Nanobody mutations against a Sinomicrobium THUMP domain-containing protein

The surface this nanobody covers on the THUMP domain-containing protein from Sinomicrobium combines a histidine-bearing loop near the N-terminus, the helix that follows it, the end of another helix and a stretch near the C-terminus. All structures and binding effects described here are computed, and none is measured.

Target sequence: MLRYLKFLIRSTNQHGIHSPFVYVYVTRGLYRGRKYKGPKHRRILFRTMAYFKSKSIHIADLSDNNLCDALRKYFPGISVKPEGVSDISCYNKPLRPDEVSRFLNETIFKDDHILVLEKIHETPASEDAWQIVKKNTKVTVTVDLFYLGLVFFRKGQVREDFVIRP

Starting nanobody: QVQLQESGGGLVQAGGSLRLSCAASGSLSKNDSLGWYRQAPGKEREFVATIFEDGPTNYADSVKGRFTISRDNAKNTVYLQMNSLKPEDTAVYYCAVWRPGRYGSARGKYYWGQGTQVTVSS

Numbering is sequential along each chain, not by an antibody scheme. Each step mutates the baseline, meaning the best nanobody so far, and is compared with it.

Step 1. What happens with tryptophan in place of Gly104 and leucine in place of Ala106, both in CDR3? Prediction: The design ranks lower. Ala106 rests on target Phe52; leucine also reaches target Phe21, Asp112, Ile114 and Phe152, and its backbone bonds to target Arg154. Trp104 only grazes target Phe52, where glycine had no steady partner, and binder Ser105 leaves target Val24. The extra bulk may strain the loop, and neither mutation stays.

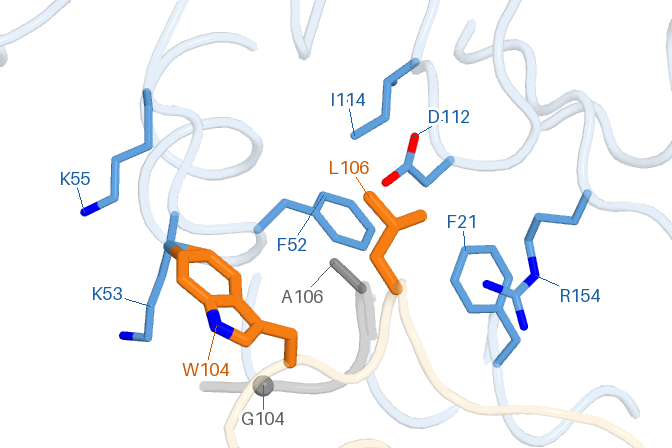
Leucine in place of Ala106 and tryptophan in place of Gly104, with target Phe21, Phe52 and Asp112; old side chains are gray, new ones orange and target residues blue. The close-ups each come from a single predicted structure, whose polar contacts are dashed; the text follows the consensus of the predictions, so the two can differ.

Step 2. How does the binder fare with tyrosine in place of Phe52 (CDR2), arginine in place of Ser105 and phenylalanine in place of Tyr110 (both CDR3)? Prediction: It ranks far lower and is dropped. In the baseline, position 52 lies against target His18, Pro20 and Tyr23, position 105 against Val24 and Tyr51, and position 110 against Pro20 and Gln157. The variant cannot be placed reliably, so contacts cannot identify the cause.

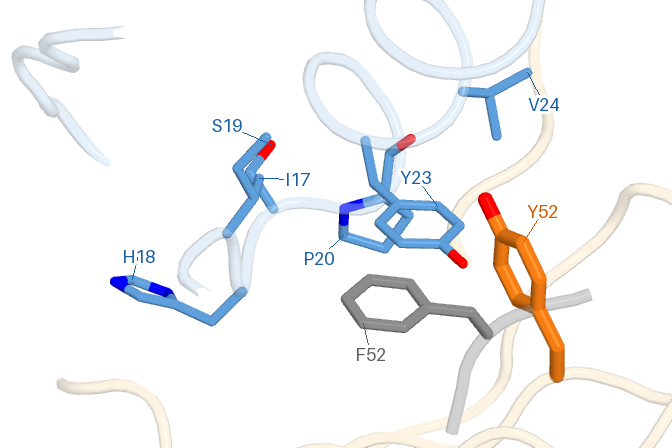
Tyrosine in place of Phe52, laid onto the earlier pose, with target His18, Pro20 and Tyr23.

Step 3. What follows from asparagine in place of Pro56 (CDR2), phenylalanine in place of Trp98 and proline in place of Ser105 (both CDR3)? Prediction: Predicted binding is improved. Asn56 hydrogen-bonds to target Tyr23, which proline only brushed. Phe98 keeps target Pro20 and Phe21 but releases Val24, while Pro105 keeps target Tyr51 and trades Val24 for Phe52. Binder Asn58 gains a bond to the target's His15 backbone. The credit cannot be divided, and all three mutations enter the baseline.

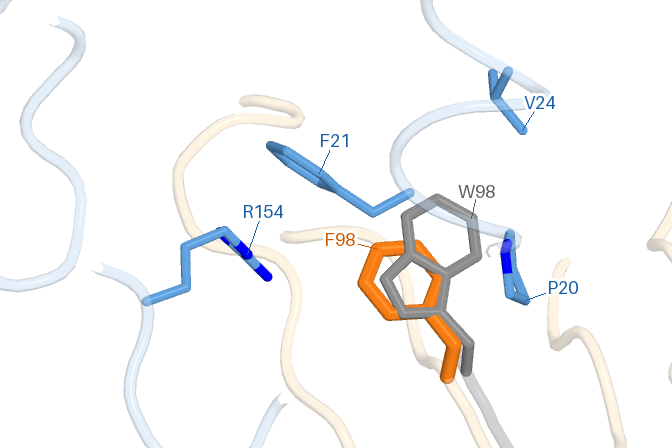
Phenylalanine in place of Trp98, with target Pro20, Phe21 and Val24.

Step 4. What does arginine in place of Asn58 do in CDR2? Prediction: The design ranks higher. Asparagine bonds to the backbone of target His15 and Ile17; arginine keeps those bonds, adds Gln14 and lies along His15, Ile17 and His18. Binder Tyr110 also gains contact with target Phe21. A long hydrogen-bond donor probably suits this loop's exposed carbonyls, and Arg58 is carried forward.

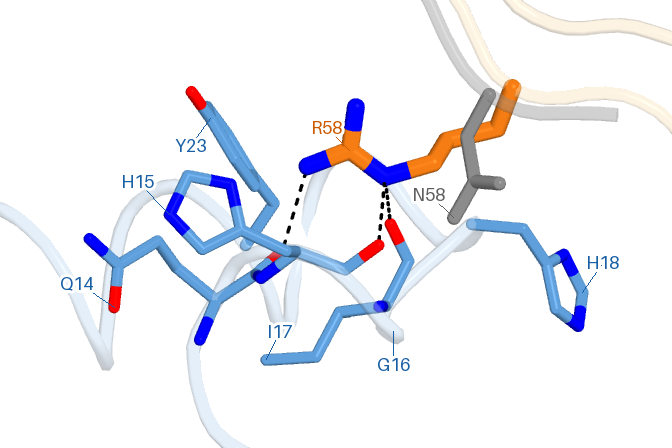
Arginine in place of Asn58, with target Gln14, His15, Ile17 and His18.

Step 5. What comes of leucine in place of Phe52, tryptophan in place of Tyr103 (CDR3) and proline in place of Tyr110? Prediction: Predicted binding is essentially unchanged, and the baseline stands. Leu52 retains target Pro20 and Tyr23 but loses His18. Position 103 gives up a faint contact with target Lys53. Pro110 only skims target Gly156 and Gln157, shedding tyrosine's packing and its bonds to target Ser19 and Phe21. These contacts seem dispensable, unless the mutations offset one another.

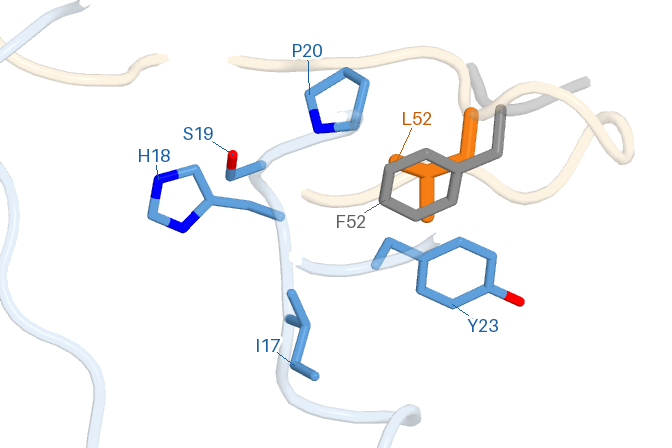
Leucine in place of Phe52, with target His18, Pro20 and Tyr23.

Step 6. What is the effect of phenylalanine in place of Asn56 and glutamine in place of Lys109 (CDR3)? Prediction: Predicted binding is sharply reduced, so both are discarded. Before and after, position 56 makes only glancing contact with target Tyr23, as does position 109 with target Arg154. Binder Arg58, however, slips from target Gln14 and His15 toward Gly16, so the cost may be indirect.

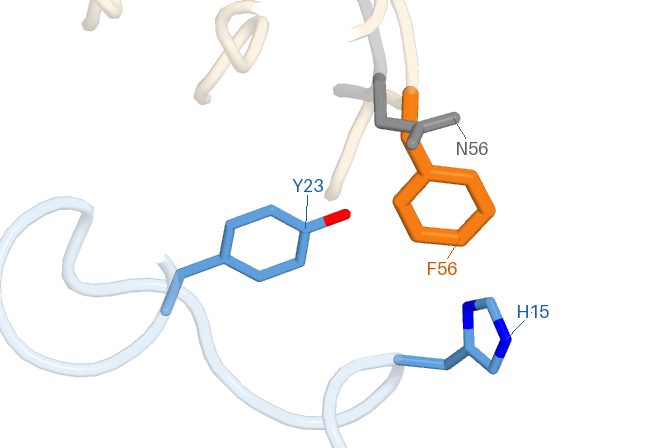
Phenylalanine in place of Asn56, with target His15 and Tyr23.

Step 7. How does glycine in place of Phe52 compare? Prediction: It ranks lower, and phenylalanine stays. The ring's contacts with target His18, Pro20 and Tyr23 vanish. Binder Thr50 also loses target Pro20, and binder Arg58 stops lying against target His15 and Ile17, although CDR3 gains some contacts. A hydrophobic side chain here probably supports its neighbours too.

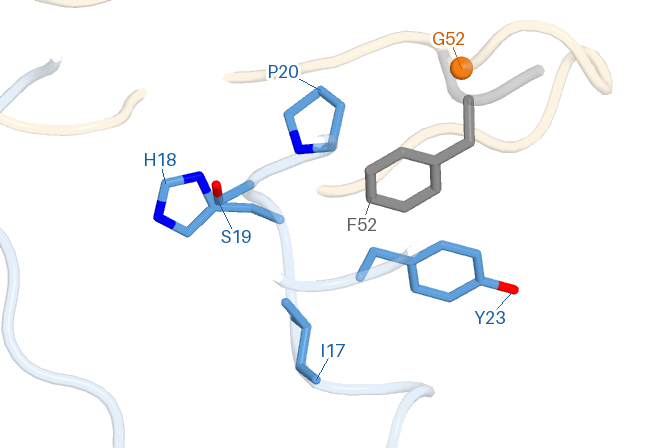
Glycine in place of Phe52, with target His18, Pro20 and Tyr23.

Step 8. What about aspartate in place of Arg58? Prediction: Predicted binding is reduced, and arginine remains. Aspartate touches only target His18, losing the backbone bonds to Gln14, His15 and Ile17. A short carboxylate cannot donate hydrogen bonds to carbonyls, which likely explains the loss.

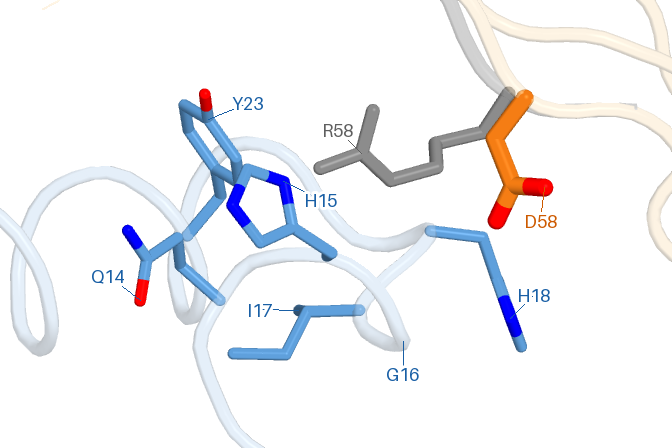
Aspartate in place of Arg58, with target Gln14, His15, Ile17 and His18.

Step 9. Where does aspartate in place of Thr50, in CDR2, leave the design? Prediction: It ranks far lower and is set aside. Threonine bonds to the backbone of target His18 and nestles against Pro20; with aspartate, no dependable binding arrangement emerges. Replacing a hydroxyl with a charge beside the nonpolar proline is plausibly costly.

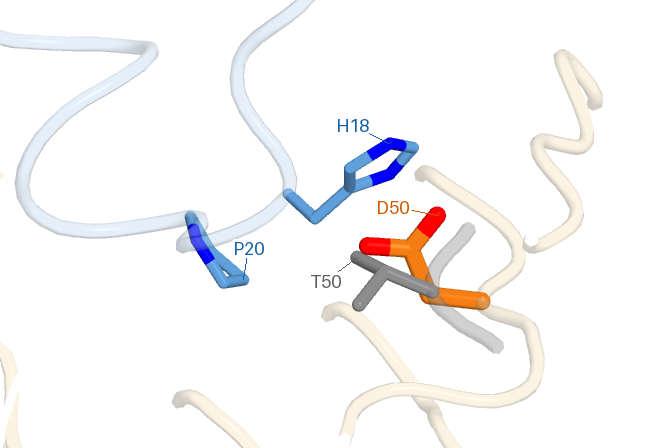
Aspartate in place of Thr50, with target His18 and Pro20.

Step 10. What results from valine in place of Pro100 (CDR3) and phenylalanine in place of Tyr110? Prediction: The pair ranks higher and joins the baseline. Neither residue at 100 steadily contacts the target. Phe110 keeps target Pro20 and Gln157 but loses Ser19 and Phe21. Binder Pro105 gains target Val24, binder Ala106 gains target Tyr51 while losing a bond to Arg154, and binder Arg107 bonds to the target's Phe52 backbone. The same gains appear in step 7, so they do not explain the result alone.

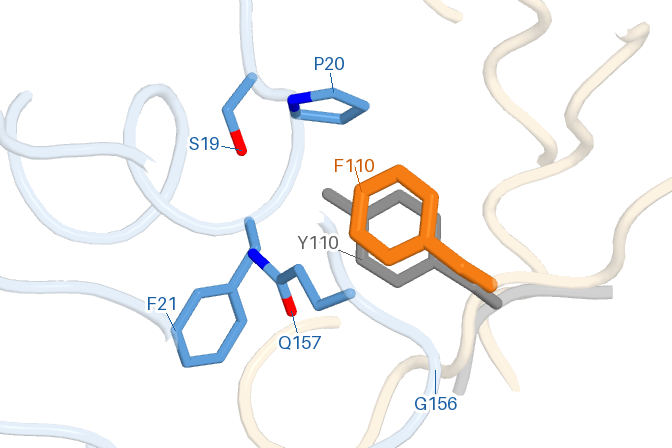
Phenylalanine in place of Tyr110, with target Ser19, Pro20, Phe21 and Gln157.

Step 11. What happens with valine in place of both Phe52 and Phe98? Prediction: Predicted binding is greatly reduced, and both rings stay. They flank target Pro20, the first also meeting target His18 and Tyr23 and the second Phe21. The variant has no trustworthy placement; two short side chains may leave this patch poorly covered.

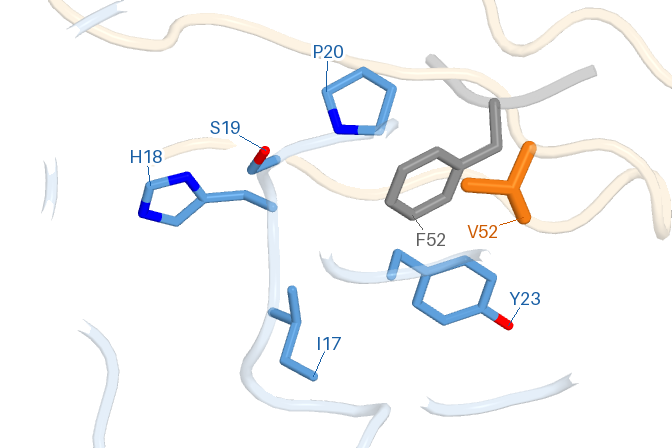
Valine in place of Phe52, with target His18, Pro20 and Tyr23.

Step 12. How does glutamate in place of Arg58 fare? Prediction: The design ranks far lower, leaving the baseline intact. Glutamate touches only target His15, with none of arginine's backbone bonds, and binder Arg107 loses its bond to target Phe52. New contacts from binder Asp54 and Asn56 to target Tyr23 do not compensate. As with aspartate, an acid appears ill-matched to these carbonyls.

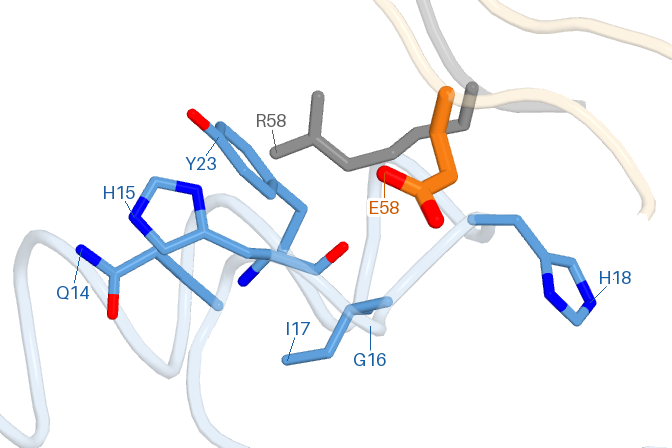
Glutamate in place of Arg58, with target Gln14, His15, Ile17 and His18.

Step 13. What follows from tyrosine in place of Thr50 and methionine in place of Arg58? Prediction: Predicted binding is much reduced, and neither is kept. Tyr50 still meets target Pro20 but loses the His18 backbone bond. Met58 lies along target His15, Gly16 and His18 without hydrogen bonding, and CDR3 loses contacts too. Nonpolar contact seems a poor substitute for those bonds, though neither mutation is isolated.

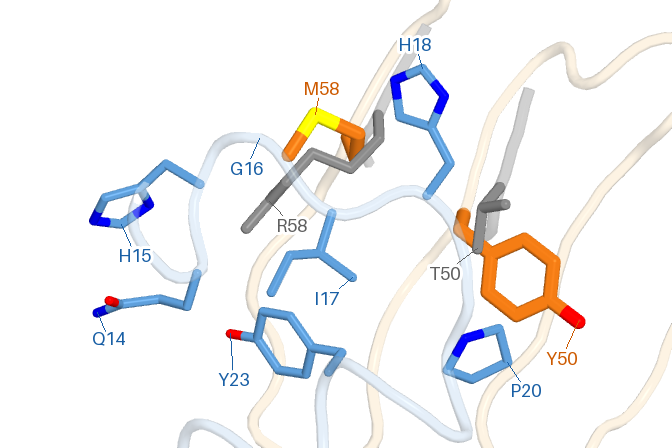
Methionine in place of Arg58 and tyrosine in place of Thr50, with target His15, His18 and Pro20.

Step 14. What does CDR3 do with valine in place of Ala106, tryptophan in place of Gly108 and arginine in place of Phe110? Prediction: The variant ranks far lower and is dropped. Val106 trades target Tyr51 for Asp112. Trp108 covers target Pro20, Phe21 and Val24 but loses glycine's backbone bond to Arg154, while Arg110 leaves target Pro20 and hardly reaches Gln157. The binder shifts on the target, perhaps displaced by the large ring.

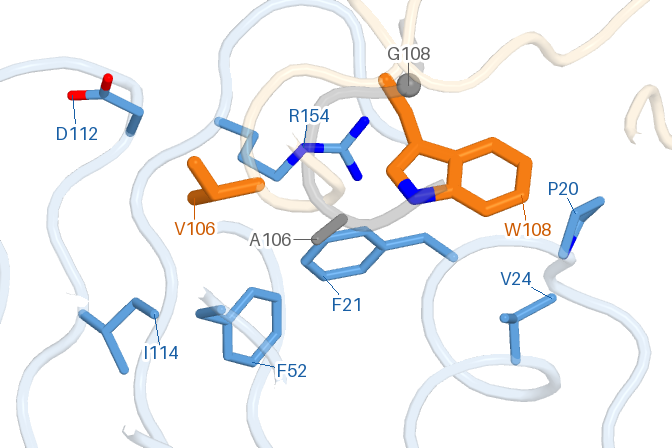
Valine in place of Ala106 and tryptophan in place of Gly108, with target Pro20, Phe21, Phe52 and Arg154.

Step 15. What comes of asparagine in place of Arg58 and aspartate in place of Phe110? Prediction: Predicted binding is strongly reduced, so the baseline holds. The binder repositions, and Asn58 bonds to target Tyr23 instead of the histidine loop. Asp110 leaves target Gln157, contacts Pro20 and Phe21, and forms a salt bridge with Arg154; binder Arg107 forms another with target Asp112. These apparently cannot offset losing Arg58, which step 4 favors over asparagine.

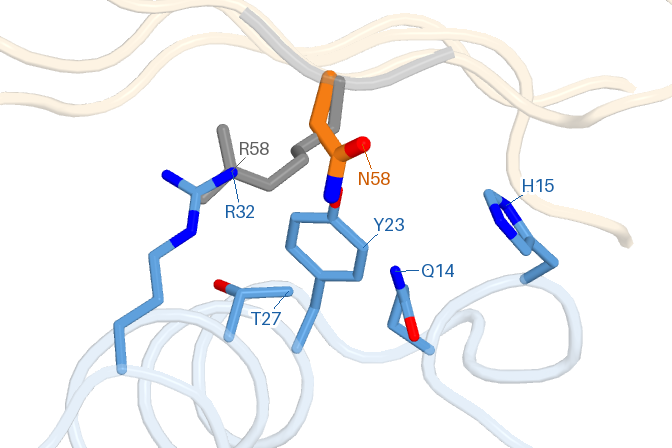
Asparagine in place of Arg58, with the old binder laid onto the new pose, beside target Gln14, His15 and Tyr23.

Step 16. What is the effect of isoleucine in place of Thr50 and leucine in place of Gly108? Prediction: The design ranks far lower, and both are discarded. Ile50 touches target His18 and Pro20 but has no hydroxyl for the backbone bond. Leu108 keeps the bond to target Arg154 and moves against Pro20, while binder Phe110 loses that proline and binder Phe98 loses target Phe21. The missing bond, crowding or both could be responsible.

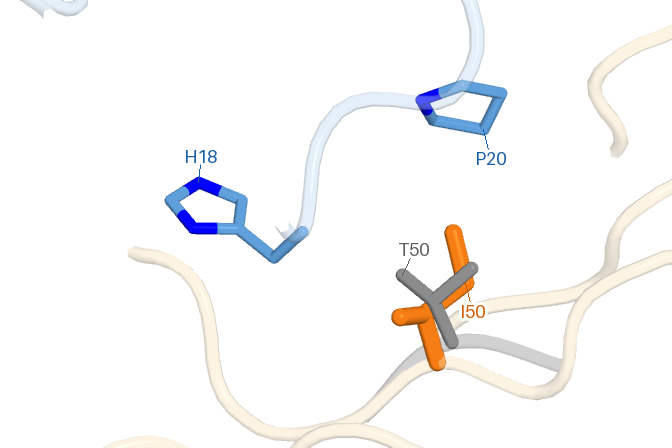
Isoleucine in place of Thr50, with target His18 and Pro20.

The best design is the baseline from step 10, carrying Asn56, Arg58, Phe98, Val100, Pro105 and Phe110. It ranks far higher than the start, and its interface is predicted with confidence.

Final nanobody: QVQLQESGGGLVQAGGSLRLSCAASGSLSKNDSLGWYRQAPGKEREFVATIFEDGNTRYADSVKGRFTISRDNAKNTVYLQMNSLKPEDTAVYYCAVFRVGRYGPARGKFYWGQGTQVTVSS

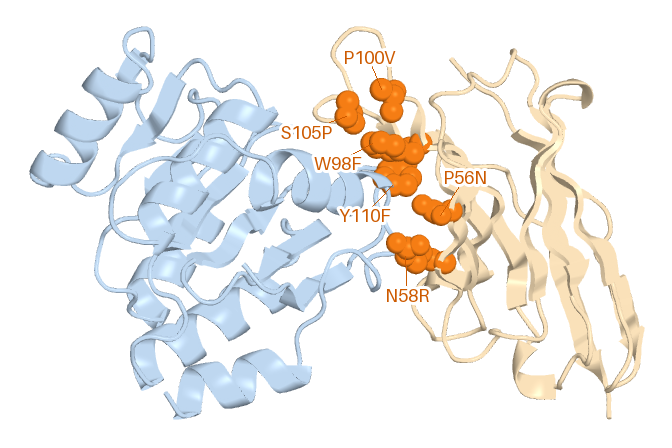
The whole final complex, with the target pale blue, the binder pale orange and side chains that differ from the start as orange spheres.

The predictions favor a binder that hydrogen-bonds to the backbone of the target's histidine loop and surrounds target Pro20 with hydrophobic side chains. The clearest preferences are in CDR2: a long donor, arginine, at 58 for target Gln14, His15 and Ile17; threonine's small hydroxyl-bearing side chain at 50 for target His18; and a sizeable hydrophobe at 52, where phenylalanine serves and leucine is tolerated in one combination.

In CDR3, the evidence comes only from combined mutations. It favors phenylalanine at 98 and 110 beside target Pro20, compact residues at 105 and 106 against target Val24, Tyr51 and Phe52, and glycine at 108 near target Arg154. Binder Glu53's salt bridge to target Arg28 and the framework contacts of binder Tyr37, Phe47 and Trp112 persist in the final design but are untested. The predictions argue against acids at 50 or 58 and glycine at 52 and, less directly, against added bulk at 50, 106 or 108, even when it creates new contacts.